# Mutating a nanobody against a GTP cyclohydrolase 1 type 2 homolog

The target, a GTP cyclohydrolase 1 type 2 homolog: MAQLSDIIAWCNQTLKAHEFRDYAPNGLQIEGTAEVRKILCAVTASQDAIDAAISAKADLLLVHHGYFWKGEPYPITGMRGNRIKSLIKHDISLVGYHLPLDSHPTLGNNAAIAEILELENIEALDPSERNPIGNIGYLNKPISPQDFKAFLSERLGFDAIHLDAQKTNIQKVGFCTGAAQDFITKAAEQNCDAYISGEVSERTFYEAKELDVHYYACGHHATERYGVQRLAKAISEQFNIEYSYFELNNPI

The starting nanobody: DVQLQESGGGSVQAGGSLTLSCTASGLLVRFRTIGWYRQAPGKERELIATITWDGRTKYKDSVQGRFIITRDNTGDNTKSTVTLQMNRLKPEDTAVYYCNTLDKATLVETWGQGTRVTVSS

Here is the predicted structure of the unmutated complex.
């Protein structure tokens, strides 16, 4: 059993949350019980994830995608209200880490992708960023774009969407999880052979061809499910508390 | 799903050699990292060698220089054969040898049924 405040302080320090200008609050978003015995982690604080946390008797729901995004209306009604009411009624805290959990060099979503794909010589996708949210890495030897699609699909458990370019070999790979398809221009500036993100836009089709960078959409959910698990595990080890991960098959 | 089948176990005198084979089958299995483990009587199962899809190898110190892991790199994404050449065998190498792979997306391990190696002094 651990104190909620100690867990939040540890996470904020570990992830350097104060160094990020983000689109939603990082850290505690909904306050529940002060004593935490069990964490449920999920990519997104959906009603299904909340229901799973209730069923598991979790004291803390840890997510990558929480609430209170910039531009959301202040009144708490409808779907958002139902989610928040469920958490409050069951005394469950909601804790969310967005950009800090994408960026962290060992616990983060991009770090997990680099490890899963066995990429070497990891660099920042944008070298001007102190805390990069995207990276570059290298395959040990070049492979064809078709083999790379198959490799990504196997390693990430998502049938990757491939937008073709002219290069016949892939070795230098840019990546940024989630909805970062527009960073293909940064990958091109760094002379990457391929760029990986989660989602795809209609315009990405033309950009891949014109920039000569193979683009792979590997799933927003599929590319971002690892950071929360790594963070939950680190919290579990630091504080000797239980955690579990809730998976829901999101096809995006 | 991935399936793994070991073969090549048997009995050999100390100083001898054996070649173990792990036949892996399944969708996209070509891209899996395959490991060899062994379990001596009364001991925990231990990882002794790995090989990645692109041929990179790692060895436990106790087998380094005596065991050679190799991989068939020919064409078919649904099959892979991984070979463990075991040289200068010692009685301490007596164990059941298993091949293994980890699905990095789900963290689920797949194991073969094992093949027994006995090294007589």
């Amino acid at each position: 059993m651990a104190q909620l405040s100690d867990i939040i302080a540890w996470c904020n320090q570990t992830l350097k949350a104060h160094e990020f200008r983000d689109y939603a609050p990082n850290g505690l978003q909904i306050e529940g019980t002060a004593e935490v015995r069990k964490i449920l982690c999920a990519v997104t604080a959906s009603q299904d994830a909340i229901d799973a946390a209730i069923s598991a008797k979790a004291d803390l729901l840890l997510v990558h995608h929480g609430y209170f995004w910039k531009g959301e209306p202040y009144p708490i009604t409808g779907m958002r209200g139902n989610r928040i009411k469920s958490l409050i009624k069951h005394d469950i805290s909601l804790v969310g880490y967005h950009l800090p959990l994408d960026s962290h060099p060992t616990l983060g979503n991009n770090a997990a992708i680099a490890e899963i794909l066995e990429l070497e010589n990891i660099e920042a996708l944008d070298p001007s960023e102190r805390n990069p949210i995207g990276n570059i890495g290298y395959l040990n030897k070049p492979i064809s774009p078709q083999d790379f699609k198959a490799f990504l699909s196997e390693r990430l458990g998502f049938d990757a969407i491939h937008l073709d370019a002219q290069k016949t070999n892939i070795q230098k790979v840019g990546f940024c999880t989630g909805a970062a398809q527009d960073f293909i221009t940064k990958a091109a500036e760094q002379n990457c052979d391929a760029y990986i993100s989660g989602e795809v836009s209609e315009r990405t089709f033309y950009e891949a061809k014109e920039l000569d960078v193979h683009y792979y959409a590997c799933g927003h959910h599929a590319t971002e499910r690892y950071g929360v698990q790594r963070l939950a595990k680190a919290i579990s080890e630091q504080f000797n508390i239980e955690y579990s991960y809730f998976e829901l098959n999101n096809p995006i | 799903d991935v399936q793994l089948q070991e073969s090549g176990g048997g009995s050999v005198q100390a100083g001898g050699s054996l070649t173990l084979s792990c036949t892996a089958s399944g969708l996209l299995v070509r891209f899996r990292t395959i490991g060899w483990y062994r379990q001596a009587p009364g001991k925990e199962r231990e990882l002794i060698a790995t090989i990645t899809w692109d041929g990179r190898t790692k060895y436990k110190d106790s087998v380094q220089g005596r065991f050679i892991i190799t991989r068939d790199n020919t064409g078919d994404n649904t099959k892979s054969t991984v070979t463990l050449q075991m040289n200068r065998l010692k009685p301490e190498d007596t164990a059941v040898y298993y091949c293994n792979t980890l699905d990095k997306a789900t963290l689920v391990e797949t194991w073969g049924q094992g093949t027994r190696v006995t090294v007589s002094s």

The target's site combines a helical stretch from Asp147 to Leu156 with nearby Ile116, Glu118, Glu120, Asn140, Lys141, Ile143, Arg225 and Tyr226. It mixes hydrophobic patches with charged side chains, many of them acidic.

All structures and binding effects here are computed estimates, not measurements. Numbering is sequential along each chain rather than following an antibody scheme. Every mutation is in the nanobody, and each design is compared with the reference, the best design so far.

## Isoleucine in place of Phe31 and Trp53, valine in place of Lys104

Does this design improve binding over the reference?

Prediction: No, it declines sharply.

No reliable complex emerges. In the reference, Phe31 (CDR1) lies against target Asp147, Ala150 and Phe151, Trp53 (CDR2) covers target Ile143 and Phe151, and Lys104 (CDR3) pairs with target Glu118. Losing two rings and a charge together leaves the cause unclear.

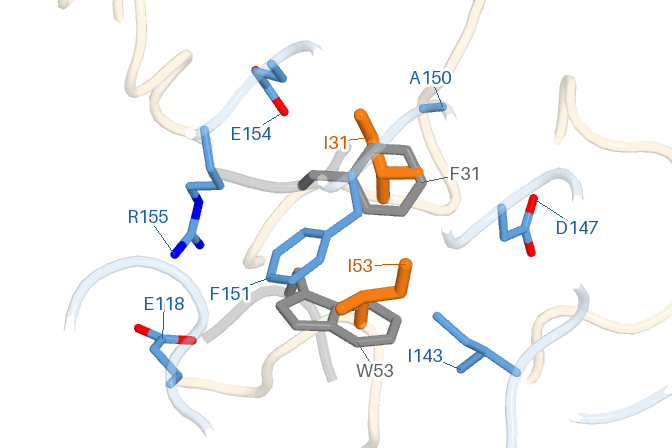
Ile31 and Ile53 near target Ile143, Ala150 and Phe151, with old side chains gray, new ones orange and target residues blue. Only one of the repeated predictions is pictured each time, with dashes for its possible hydrogen bonds; a bond that most other predictions lack is treated as absent in the text.

## Isoleucine in place of Trp53

What is this mutation's effect on binding?

Prediction: Negative, and strongly so.

This change alone leaves the model unable to place the nanobody confidently. The starting design probably depends on tryptophan's broad ring to span target Ile143 and Phe151.

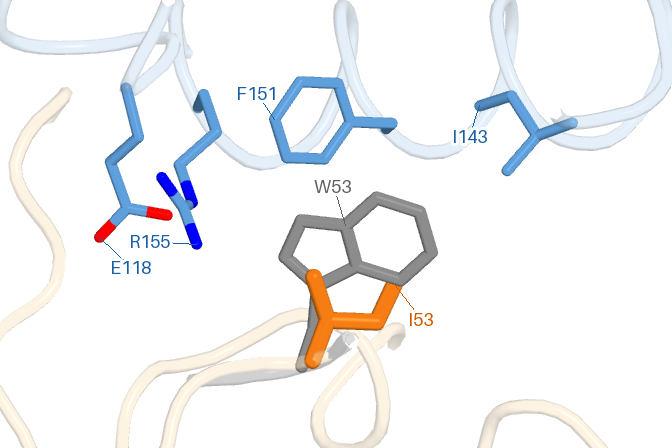
Ile53, overlaid on the reference pose, near target Ile143 and Phe151.

## Leucine in place of Trp53, tryptophan in place of Asp54, tyrosine in place of Ala105

Is this design an improvement or a regression?

Prediction: A large regression.

The pose becomes uncertain. Besides losing the Trp53 ring, the design adds bulk where Asp54 meets target Lys141 and Ala105 meets target Leu156. Any of these could be responsible.

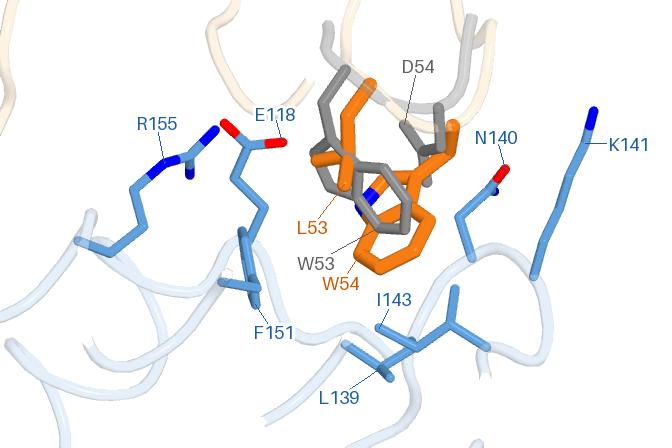
Trp54 and Leu53 near target Lys141, Ile143 and Phe151.

## Isoleucine in place of Val29

In which direction does this mutation push binding?

Prediction: Steeply downward.

Val29 makes no lasting contact with the target, yet one extra carbon leaves no dependable pose. The contacts do not explain this, though a change in CDR1's shape might.

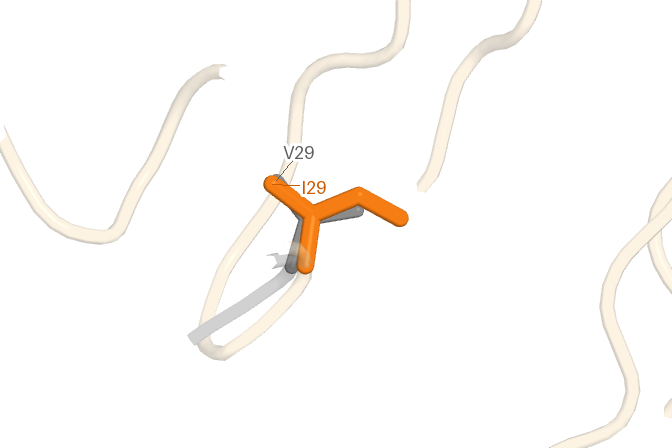
Ile29, overlaid on the reference pose, with no target residue close enough to draw.

## Serine in place of Thr52

Does this design bind better than the reference?

Prediction: Yes, binding improves.

Thr52 in CDR2 only grazes target Glu118, whereas serine hydrogen-bonds to it. Dropping the methyl group may let the hydroxyl approach more easily. Phe31 also gains contact with target Glu154, although Arg56 and Lys104 lose their salt bridges to target Glu118. This design becomes the reference.

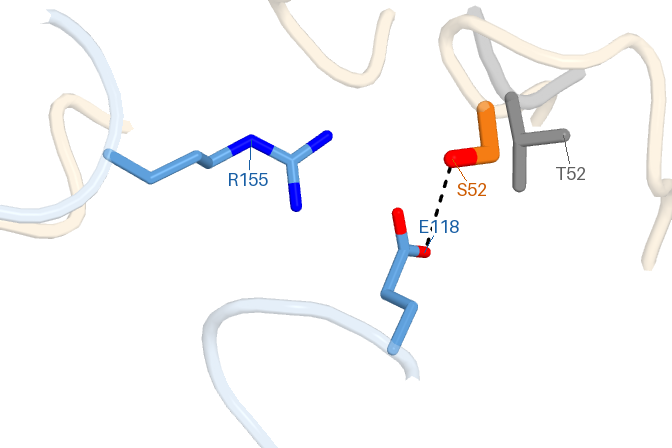
Ser52 beside target Glu118 and Arg155.

## Alanine in place of Ser52, leucine in place of Trp53, proline in place of Leu107

What is the effect of these mutations on binding?

Prediction: Strongly negative.

No convincing complex forms. Alanine cannot hydrogen-bond to target Glu118, leucine offers less surface than tryptophan, and proline may constrain CDR3 where Leu107 brushes target Gln229. Their separate costs are unknown.

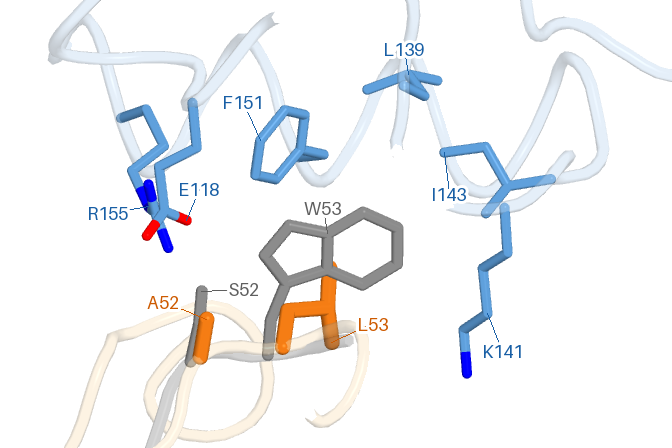
Leu53 and Ala52, overlaid on the reference pose, near target Glu118, Ile143 and Phe151.

## Arginine in place of Thr33, isoleucine in place of Trp53, tyrosine in place of Lys104

Is this combination an improvement or a regression?

Prediction: An improvement.

Tyr104 keeps lysine's contacts with target Ile116 and Arg155, removes a positive charge beside that arginine, and adds a hydrogen bond from its backbone to target Tyr226. Arg33 gives up threonine's hydrogen bond to target Arg155, and Ile53 holds target Phe151 but not Ile143. Meanwhile, Asp54 hydrogen-bonds to the backbone of target Asn140 and nears target Glu118, a like charge, while Ala105 loosens from target Leu156.

Ile53, costly in the starting design, is tolerated in this company. No single mutation can take the credit, and all three enter the reference.

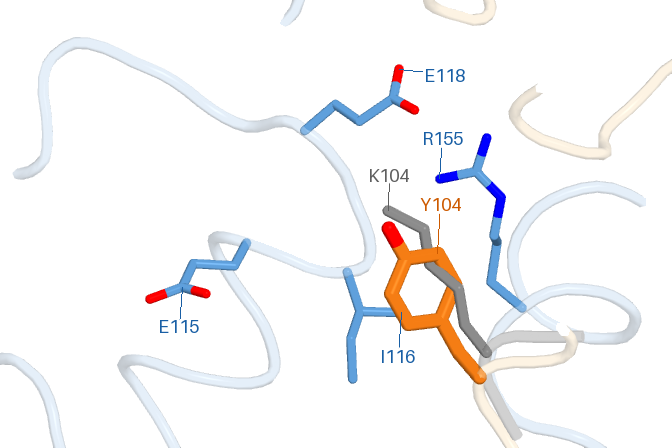
Tyr104 near target Ile116, Glu118 and Arg155.

## Lysine in place of Arg56

Which way does this mutation move binding?

Prediction: Nowhere; it stays about level.

Lysine in CDR2 keeps the salt bridge to target Glu120. It loses arginine's packing there and a hydrogen bond to the backbone of target Glu118, suggesting that the charge matters most. The reference keeps Arg56.

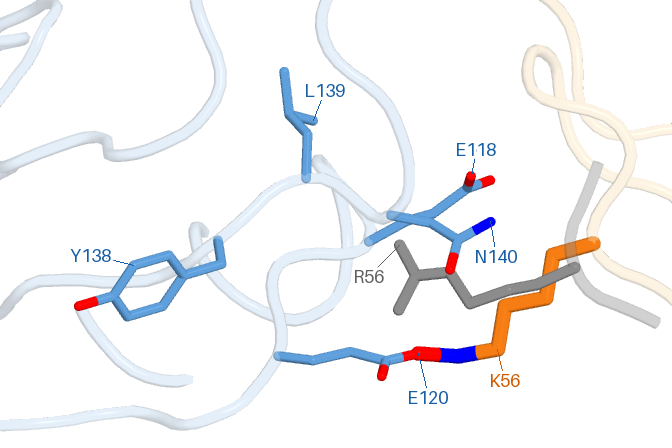
Lys56 near target Glu118 and Glu120.

## Leucine in place of Ala105

Does this mutation improve binding?

Prediction: No, it falls considerably.

Ala105 sits lightly against target Arg155, Leu156, Gly157, Arg225 and Tyr226. Leucine presses on target Arg225, and Tyr104 loses its backbone bond to target Tyr226. The added bulk probably displaces CDR3, and a new salt bridge from Arg33 to target Glu118 does not compensate.

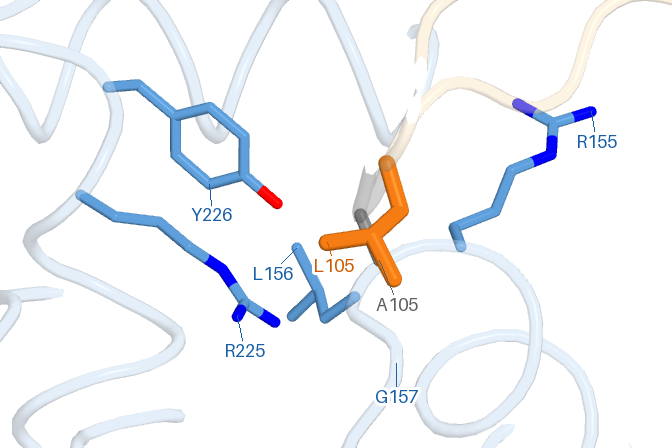
Leu105 among target Leu156, Arg225 and Tyr226.

## Lysine in place of Arg30, arginine in place of Tyr104, valine in place of Leu107

What do these mutations do to binding?

Prediction: Their effect is strongly negative.

The model finds no trustworthy pose. Arg104 would restore a positive charge beside target Arg155, a plausible cost. However, Arg30's salt bridge to target Asp147 and Leu107's faint contact with target Gln229 are also at stake.

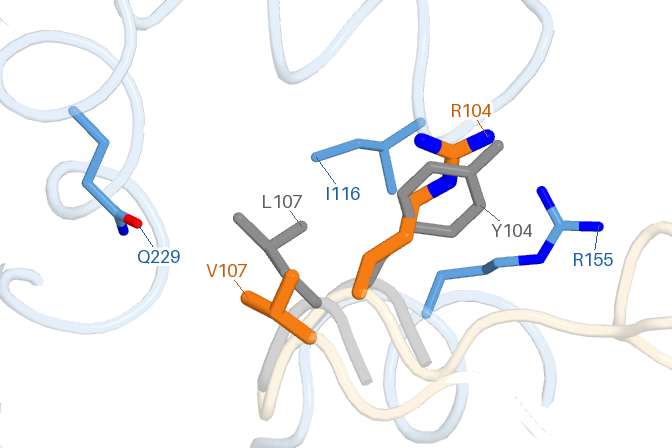
Arg104 and Val107, overlaid on the reference pose, near target Ile116, Arg155 and Gln229.

## Histidine in place of Arg30, Ser52 and Asp54

Is this design a step forward or back?

Prediction: A long step back.

Its placement is uncertain. Mostly neutral histidine is a poor substitute for Arg30 opposite target Asp147, and its ring may crowd the spots where Ser52 meets target Glu118 and Asp54 meets target Asn140.

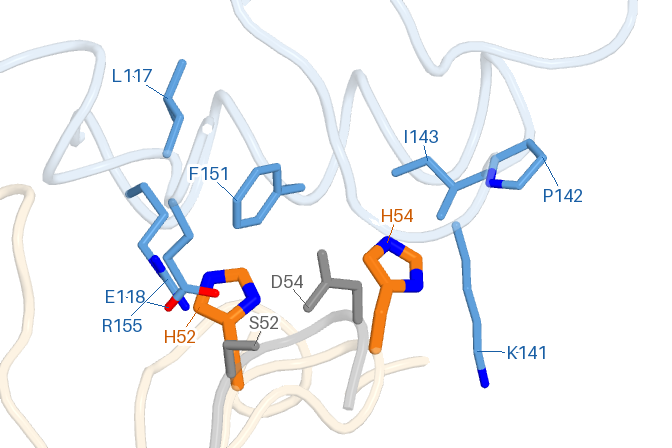
His54 and His52, overlaid on the reference pose, near target Glu118 and Lys141.

## Isoleucine in place of Leu28, alanine in place of Ser52, serine in place of Arg56

In which direction do these mutations push binding?

Prediction: Far downward.

No clear binding mode remains. Ser56 cannot form a salt bridge with target Glu120, Ala52 lacks a hydroxyl for target Glu118, and Ile28 reshapes a side chain resting on target Glu154. Each could contribute.

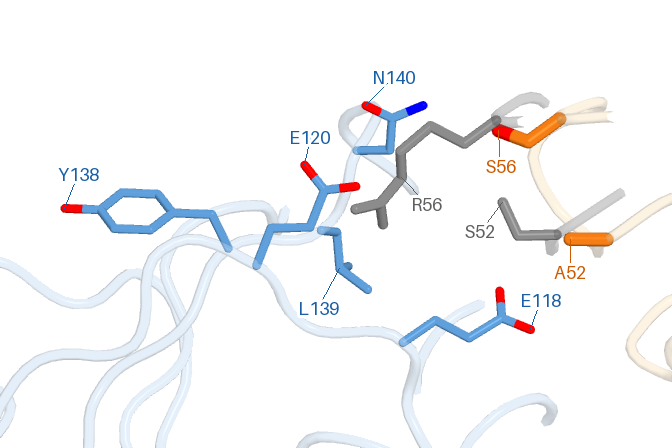
Ser56 and Ala52 near target Glu118 and Glu120.

## Leucine in place of Phe31, lysine in place of Arg32, arginine in place of Ser52

Does this design improve on the reference?

Prediction: No, binding drops sharply.

The complex is not confidently modelled. Leucine may cover less of the target helix than Phe31, lysine may not reproduce Arg32's packing and salt bridge with target Glu154, and Arg52 may be too large beside target Glu118.

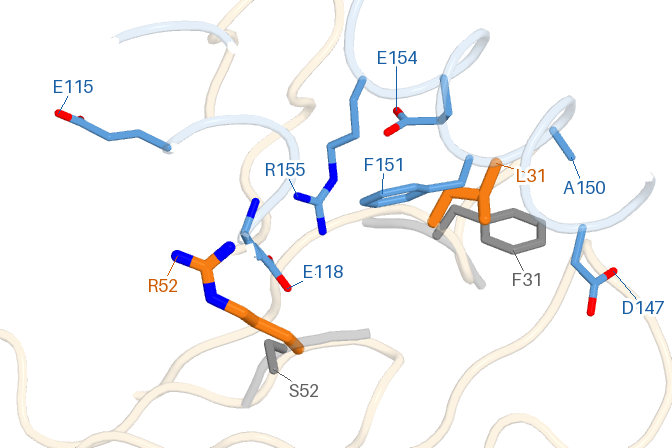
Leu31 and Arg52, overlaid on the reference pose, near target Glu118, Phe151 and Glu154.

## Lysine in place of Arg56, alanine in place of Thr57, asparagine in place of Asp103

How do these mutations affect binding?

Prediction: Positively.

Lys56 keeps the salt bridge to target Glu120, and Asp54 shifts its hydrogen bond from the backbone of target Asn140 to that of Lys141. Positions 57 and 103 have no persistent target contact before or after.

Lys56 alone is about neutral, so the gain probably involves the other mutations, though the contacts do not show how. Removing Asp103's charge may suit this acidic site. All three join the reference.

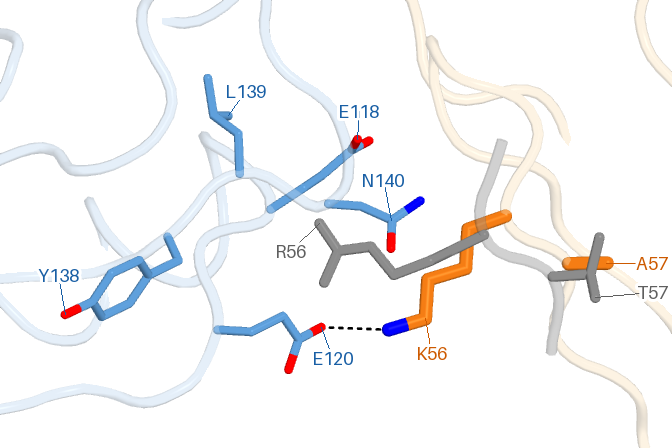
Lys56 and Ala57, with target Glu118, Glu120 and Asn140.

## Leucine in place of Tyr104

Is this mutation an improvement or a regression?

Prediction: A major regression.

Leucine still contacts target Ile116 and Arg155, but the backbone bonds from position 104 to target Tyr226 and from Ala105 to target Arg225 disappear. So does Asp54's bond to the backbone of target Lys141. Arg33 pairs with target Glu118 but also approaches the like-charged Arg155. Tyrosine's ring appears to position CDR3 in a way that hydrophobicity alone cannot.

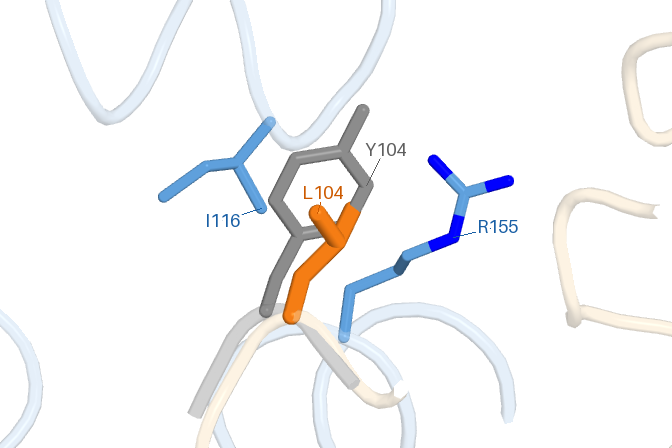
Leu104 beside target Ile116 and Arg155.

## Asparagine in place of Phe31, tryptophan in place of Arg33, tyrosine in place of Ile53

Which way do these mutations send binding?

Prediction: Well downward.

No credible pose results. Polar Asn31 is unlikely to replace phenylalanine's packing on target Ala150 and Phe151. New rings at 33, near target Arg155, and 53, against target Phe151, may also fit poorly.

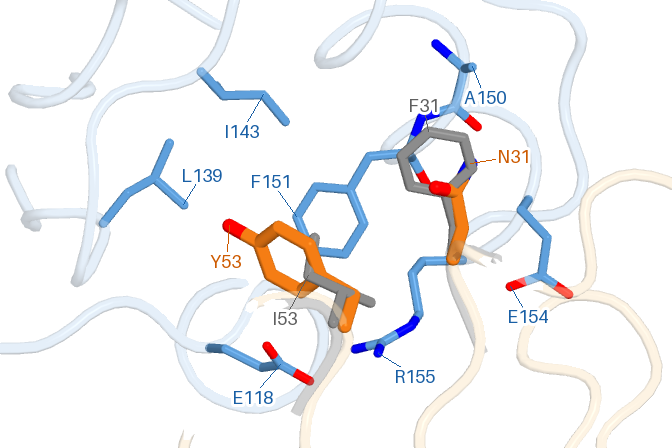
Asn31 and Tyr53, overlaid on the reference pose, near target Ala150, Phe151 and Glu154.

## What this target wants from a binder

The best design carries Arg33, Ser52, Ile53, Lys56, Ala57, Asn103 and Tyr104. It has a confidently modelled interface and is predicted to bind far better than the start.

Its sequence: DVQLQESGGGSVQAGGSLTLSCTASGLLVRFRRIGWYRQAPGKERELIATISIDGKAKYKDSVQGRFIITRDNTGDNTKSTVTLQMNRLKPEDTAVYYCNTLNYATLVETWGQGTRVTVSS

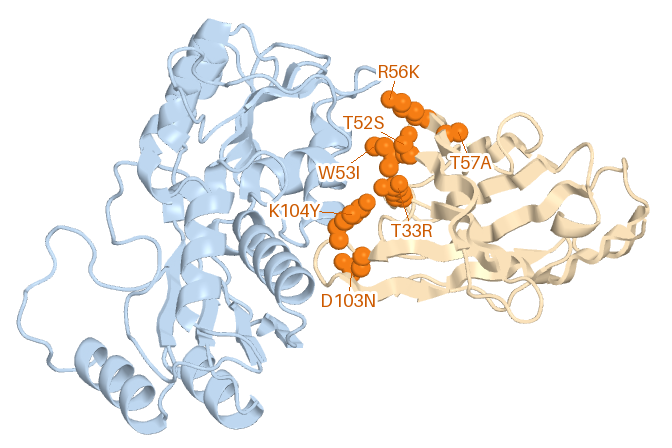
The final complex, with the target pale blue, the nanobody pale orange and mutated side chains as orange spheres.

In CDR1, the predictions favor keeping Phe31 against the target helix around Phe151, with Arg30 and Arg32 pairing with target Asp147 and Glu154, and Leu28 resting on the latter. These residues are only changed in combinations, so their individual importance is inferred.

In CDR2, they favor a small serine at 52 near target Glu118, a hydrophobic residue at 53 on target Phe151, Asp54 against target Asn140 and Lys141, and either arginine or lysine at 56 opposite target Glu120. In CDR3, they favor tyrosine at 104 over target Ile116 and Arg155, followed by a small Ala105, so the backbone can bond to target Tyr226 and Arg225.

The predictions argue against leucine at 104 or 105, isoleucine at 29, and swapping Trp53 for isoleucine without supporting mutations. Even a conservative change can be costly here, and its effect can depend on the residues around it.